# Substitutions in a minibinder against a Luteitalea translational machinery protein

The target is a translational machinery protein from unclassified Luteitalea, possibly a single domain of it.

Target sequence: MRNHVGIWIDHKKAVIVQATDGRVTTSTLDSEVAAHPHFGGQQDGGGEKKYEERRSHDLARYYDEVLLQVKAPDGLLILGPGEAKRELLERFVRSASRGKCRVELETAGVLSDGQIAAKVKEHFSMAR

Starting binder: NIEIRIREGEQLPPYTMDLEGLSDAQLDRVFAILAMLTRDPNLSLAEYERYIRRLEEVIRAAQ

The predicted pose of the binder on its target:
């Protein structure tokens, strides 16, 4: 019937709720992006810049892994408390494989997996 | 096309935009403005409306 996907995401994890053809599944993908290293006791002229470049590459890989589970949605809800939701959205928009899609970007704090699934289901039943 | 609805919080009105027809440079500008909009958890209505007007200018120029 329809392919609807909801994602709660921050820089540490993504909870992906898929509602495809009346089936609902939930999965979690953990980010392997390293925590911010402490540079205060060590001075390296390129350390902070090198860390930021590595973090950007790690985040891009994380977002690509999330998007591998999101194939051609008709509707996409992206939730989260910080910048990850916008960063994921940008990567989705620039994807060559995207089709027509209605996307909602919404700020939301920490939610349990059950709360995320409930919010996704309610969102797409109200979109009717 | 991709239609995007932004809901920053319950206190701010939602905004809907369509990215059809935008060049890569225009998309760069859209996402730069979105970064400013989503970065501040205490964004005032006036600041929000200024960012929305900037988005509208980019979208209108593409049409």
């Amino acid at each position: 019937m329809r392919n609807h996907v909801g994602i709660w995401i921050d820089h540490k994890k993504a909870v992906i709720v898929q509602a495809t053809d009346g089936r609902v599944t939930t999965s979690t993908l953990d980010s392997e992006v390293a925590a911010h290293p402490h540079f205060g006791g060590q001075q390296d002229g390129g350390g902070e810049k090198k860390y930021e470049e590595r973090r950007s590459h790690d985040l891009a890989r994380y977002y690509d892994e999330v998007l591998l589970q999101v194939k051609a949605p008709d509707g996409l809800l992206i939730l989260g408390p910080g910048e990850a939701k916008r960063e994921l959205l940008e990567r989705f928009v620039r994807s060559a494989s995207r089709g027509k899609c209605r996307v909602e970007l919404e700020t939301a704090g920490v939610l349990s997996d059950g709360q995320i699934a409930a919010k996704v289901k309610e969102h797409f039943s109200m979109a009717r | 096309n991709i239609e995007i609805r932004i809901r920053e919080g319950e206190q701010l009105p939602p905004y809907t935009m369509d990215l059809e027809g935008l060049s890569d440079a225009q998309l760069d500008r859209v996402f730069a403005i979105l970064a400013m909009l989503t970065r501040d958890p205490n964004l005032s209505l006036a600041e929000y409306e200024r960012y929305i007007r900037r988005l509208e200018e980019v979208i209108r120029a593409a049409q």

Every structure and effect on binding here is a model's prediction, plausible but unmeasured.

## E3F and F31R

With E3F and F31R, predicted binding is much weaker, so the starting binder remains the parent sequence, the best design so far. Its Glu3 forms a salt bridge with target Arg102, and its Phe31 rests against target Leu89, Glu90 and Val93. The substitutions remove that acid and put a charge on a largely hydrophobic patch, but the candidate cannot be placed reliably enough to read its contacts.

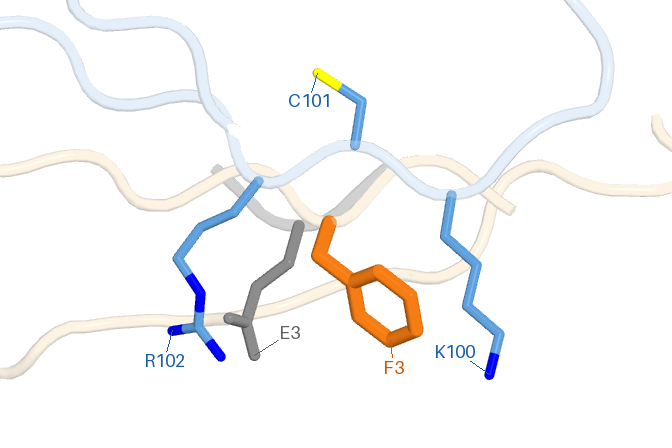
E3F beside target Lys100, Cys101 and Arg102, with the old side chain gray, the new one orange and target residues blue. These views use one predicted model apiece and draw its polar contacts as dashes; the description keeps to bonds found in a majority of the models.

## E3D and L19K

The candidate carrying E3D and L19K is a far poorer predicted binder. Asp3 keeps the salt bridge to target Arg102, and loop residue 19 still meets target Val93. A charged lysine may suit that valine less than leucine does, and binder Arg5 now lies near Arg102, a possible repulsion.

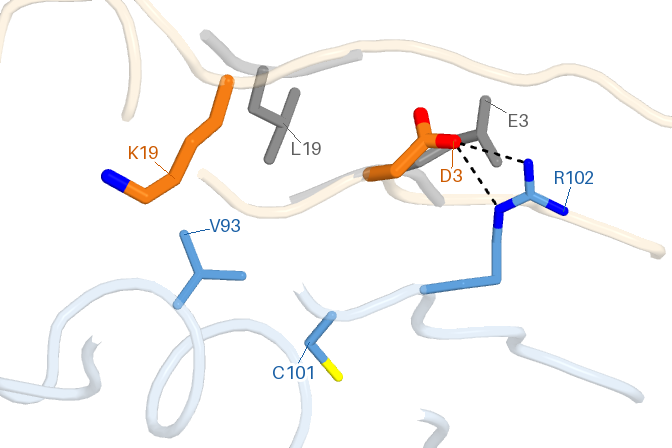
E3D and L19K with target Val93, Cys101 and Arg102.

## I6M, D24E and R39H

Combining I6M, D24E and R39H weakens predicted binding. On the binder's helix, Glu24 gains a salt bridge to target Arg94 and His39 a hydrogen bond to target Glu83. On its strand, Met6 has no lasting contact, and Arg5 and Arg7 lose their salt bridges to target Glu104, which may outweigh the gains.

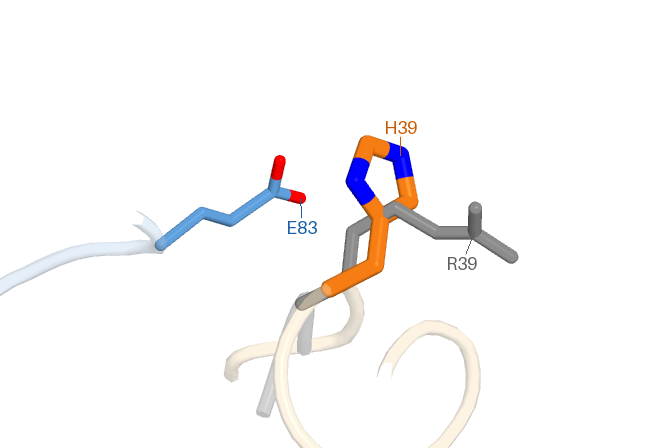
R39H with target Glu83.

## N1S, R7K and E8H

N1S, R7K and E8H give a better predicted binder, which becomes the parent sequence. Ser1 keeps the backbone hydrogen bond to target Cys101. Lys7 keeps those to target Leu105 and Thr107, and lies against Glu104 without arginine's salt bridge. His8 only grazes Thr107, where Glu8 made a hydrogen bond. These contacts do not explain the gain, though removing an acid near target Glu106 may help.

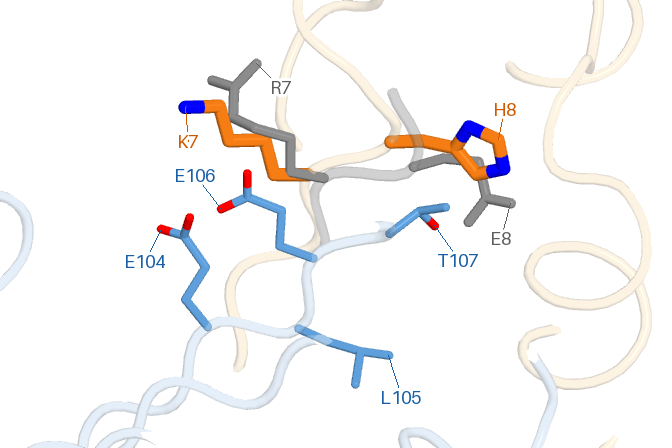
R7K and E8H with target Glu104, Leu105, Glu106 and Thr107.

## E3K, L27F and L34Y

By the model, E3K, L27F and L34Y make binding much less likely. The larger helix residues add contacts, Phe27 with target Val93 and Tyr34 with target Leu105. However, Lys3 cannot form the salt bridge to target Arg102, and binder Lys7 loses its backbone bond to target Thr107, suggesting looser pairing between the strands.

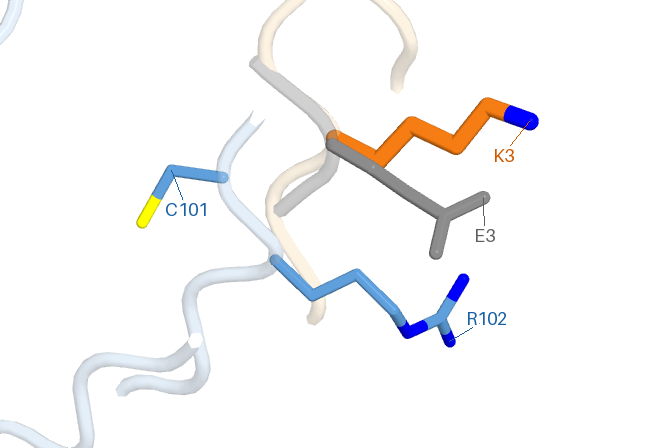
E3K with target Cys101 and Arg102.

## K7E and D28N

Predicted binding is weaker with K7E and D28N. Glu7 brings a negative charge next to target Glu104, probably a repulsion, and lacks the backbone bond to target Thr107. Asn28 removes a like-charge encounter with target Glu90 but trades the salt bridge to target Arg94 for a hydrogen bond.

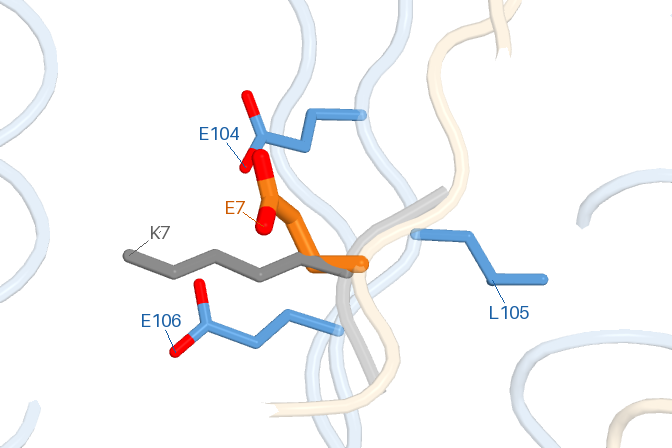
K7E with target Glu104, Leu105 and Glu106.

## I6V and L34F

I6V with L34F yields a much poorer predicted binder. Val6, like isoleucine, only brushes target Leu105. Phe34 reaches beyond leucine's partner, target Arg86, to Leu89 and Leu105, while binder Lys7 and Arg39 lose their bonds to target Thr107 and Glu83. The ring may shift the binder out of its fit.

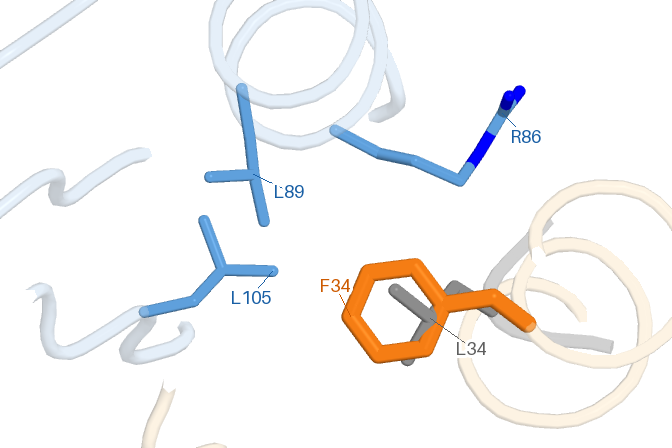
L34F with target Arg86, Leu89 and Leu105.

## F31M and T38I

F31M and T38I leave predicted binding about the same, and the parent sequence is retained. Met31 keeps contact with target Leu89 and Glu90 but not Val93. Ile38 exchanges threonine's hydrogen bond to target Glu83 for nonpolar contact with target Lys85 and Arg86. The gains and losses may cancel.

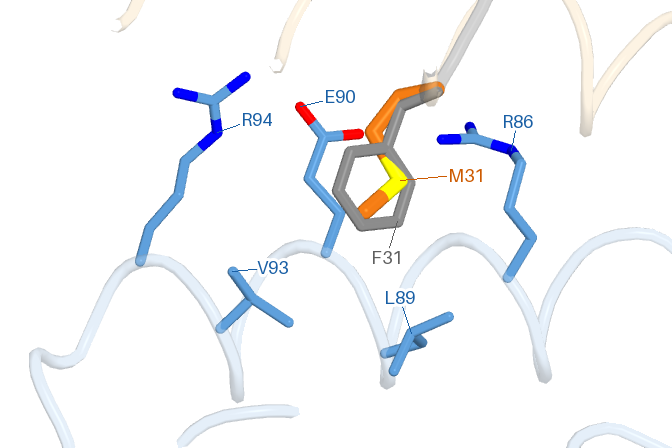
F31M with target Arg86, Leu89, Glu90, Val93 and Arg94.

## E3L, I6W and L34Y

With E3L, I6W and L34Y, the binder is far less likely to bind, by the model. Leu3 keeps its backbone bonds but forfeits the salt bridge to target Arg102, and Trp6 finds no stable partner. Tyr34 again reaches target Leu105, while binder Ser1 and Lys7 lose contacts at opposite ends of the paired segment.

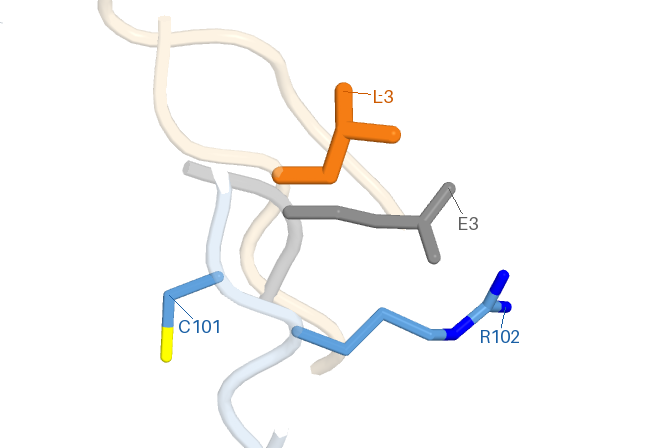
E3L with target Cys101 and Arg102.

## K7W, F31Y and A35V

Predicted binding becomes much weaker with K7W, F31Y and A35V. Trp7 lacks the backbone bond to target Thr107, while Val35, like alanine, touches target Arg86. Tyr31 leaves target Leu89 and Val93 and lies against Glu90 and Arg94, perhaps because its hydroxyl is costly to bury.

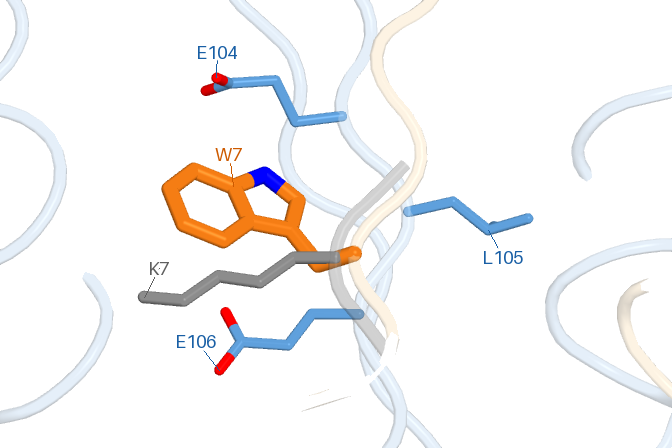
K7W with target Glu104, Leu105 and Glu106.

## I4Y and I6V

The I4Y and I6V candidate is a far poorer predicted binder. Ile4 extends from the binder's strand to target Leu89, whereas Tyr4 loses that contact and only skims target Leu105. Val6 makes no persistent contact, and binder Lys7 loses its bond to target Thr107. Tyrosine may be too large for the space isoleucine fills.

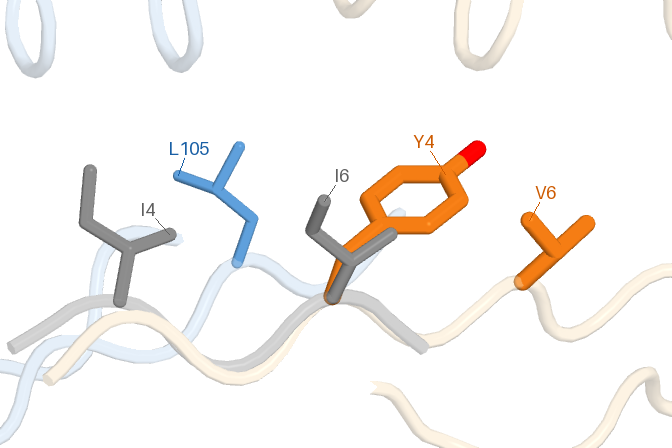
I4Y and I6V with target Leu105, the old binder superimposed on the new pose.

## L34F and R39K

L34F and R39K greatly weaken predicted binding. Lys39 preserves arginine's hydrogen bond with target Glu83, and Phe34 adds contact with target Leu89. Binder Lys7 again loses its bond to target Thr107. Because the other substitution is conservative and keeps its contact, the ring at position 34 is the likelier cause.

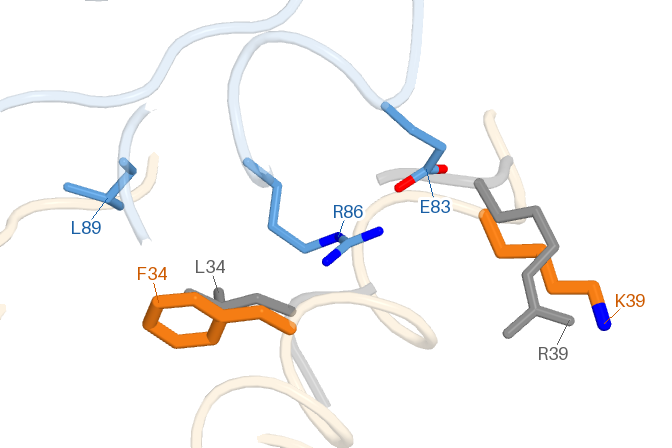
L34F and R39K with target Glu83, Arg86 and Leu89.

## F31Y and R39V

The model makes binding much less likely with F31Y and R39V. Val39 rests against target Gly82 and Glu83 without the former hydrogen bond. Tyr31 retains only target Glu90, again giving up Leu89 and Val93, which supports the inference that this patch prefers a nonpolar side chain.

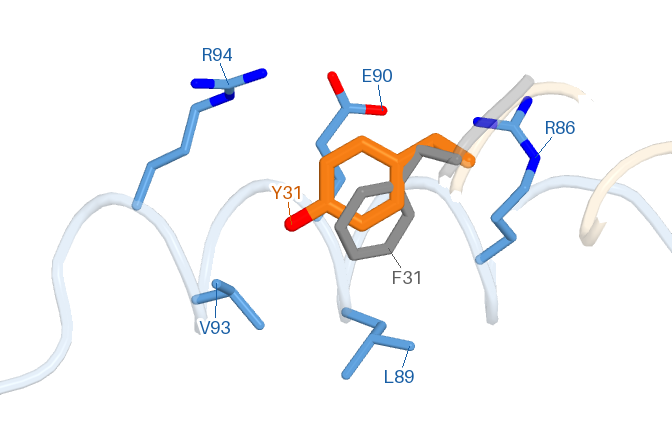
F31Y with target Arg86, Leu89, Glu90, Val93 and Arg94.

## R5E and A35G

R5E and A35G produce a much poorer predicted binder. Glu5 keeps its backbone bonds to target Val103 and Leu105 but replaces the salt bridge to Glu104 with like charges; binder Lys7 pairs with Glu104 instead. Gly35 nearly loses contact with target Arg86, and glycine may also destabilize the helix.

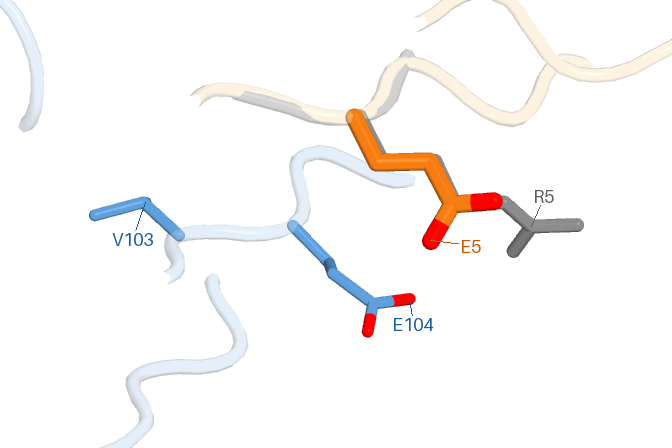
R5E with target Val103 and Glu104.

## I2M and T38V

Predicted binding is stronger with I2M and T38V, and this candidate becomes the parent sequence. Met2 keeps isoleucine's contacts with target Phe92 and Val93. Val38 gives up the hydrogen bond to target Glu83 and settles against Lys85 and Arg86, whose long carbon stems can accommodate a nonpolar neighbor. Binder Ile4, Asp24 and Leu27 gain contacts with target Val103, Arg94 and Val93, respectively, although binder Ser1 and Arg39 lose hydrogen bonds. Closer packing may explain the gain, but neither substitution can be credited alone.

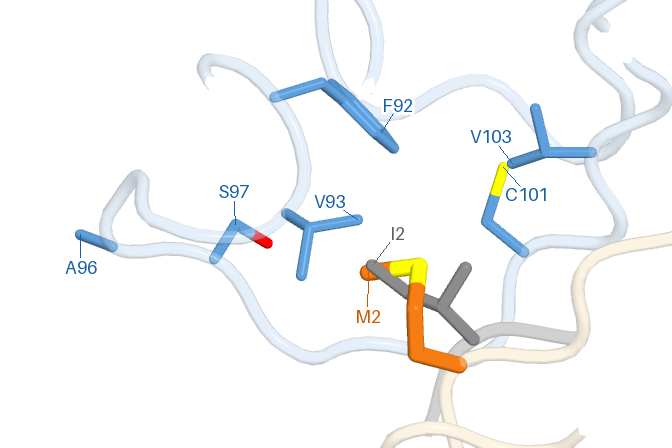
I2M with target Phe92, Val93, Ala96, Ser97, Cys101 and Val103.

## K7L and F31Y

K7L with F31Y is a far poorer predicted binder than the new parent sequence. Leu7 carries no positive charge beside target Glu104 and Glu106, and loses the backbone bond to Thr107. Tyr31 keeps target Glu90 but releases Arg86, Leu89 and Val93, so both strand and helix appear less well seated.

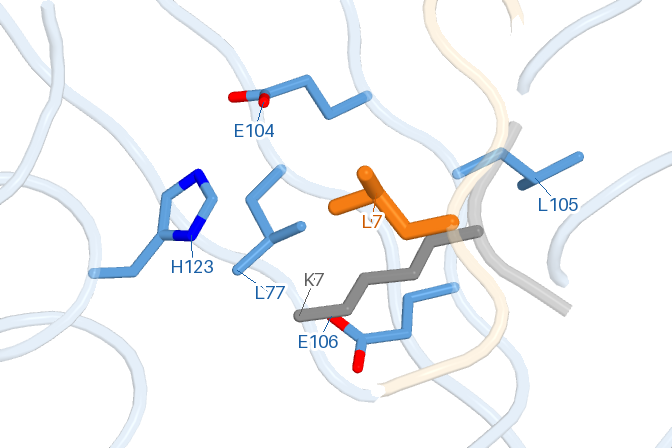
K7L with target Leu77, Glu104, Leu105, Glu106 and His123.

## E20R and L34I

With E20R and L34I, predicted binding is weaker. Loop residue Glu20 only just reaches target Arg98, and Arg20 makes no consistent contact. Ile34 still meets target Arg86, but binder Ile4 loses target Val103. Isoleucine's branching may disturb the packing, although the contacts leave the cause uncertain.

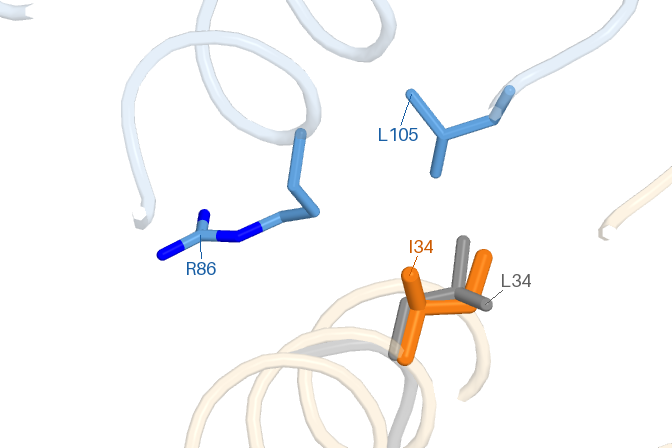
L34I with target Arg86 and Leu105.

## What the target asks of a binder

The best design carries N1S, I2M, R7K, E8H and T38V. It is a better predicted binder than the start, with a confidently modelled interface.

Final sequence: SMEIRIKHGEQLPPYTMDLEGLSDAQLDRVFAILAMLVRDPNLSLAEYERYIRRLEEVIRAAQ

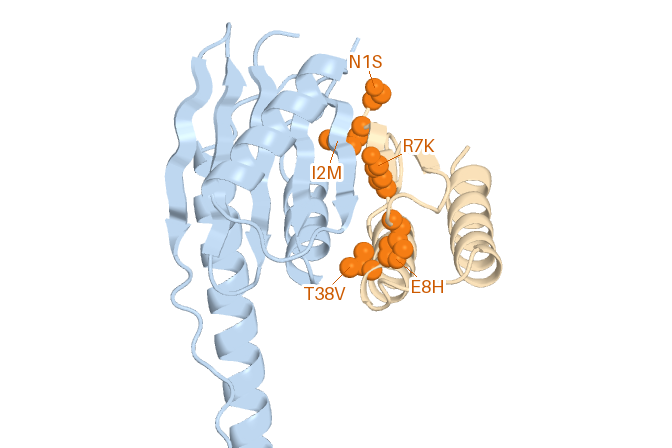
The final complex, with the target pale blue, the binder pale orange and side chains that differ from the start as orange spheres.

The predictions favor a binder strand that pairs through its backbone with the target from Cys101 to Thr107. Charges should complement that edge: glutamate at binder position 3 for target Arg102, arginine at 5 for target Glu104, and a basic residue at 7 near target Glu104 and Glu106.

They also favor nonpolar side chains against the target's helix. Binder Met2, Ile4, Leu19, Leu27 and Phe31 cover target Leu89, Phe92 and Val93, while binder Leu34, Ala35 and Val38 lie along target Arg86. At the rim, binder Asp24 and Asp28 pair with target Arg94.

The changes to avoid are replacing Glu3, placing acids at 5 or 7, and introducing tyrosine at 4, tyrosine or arginine at 31, or an aromatic ring at 34. Each appears only in poorer predicted binders, though always alongside other substitutions. The predictions thus favor side chains that fit while preserving the strand pairing over larger ones that simply touch more of the target.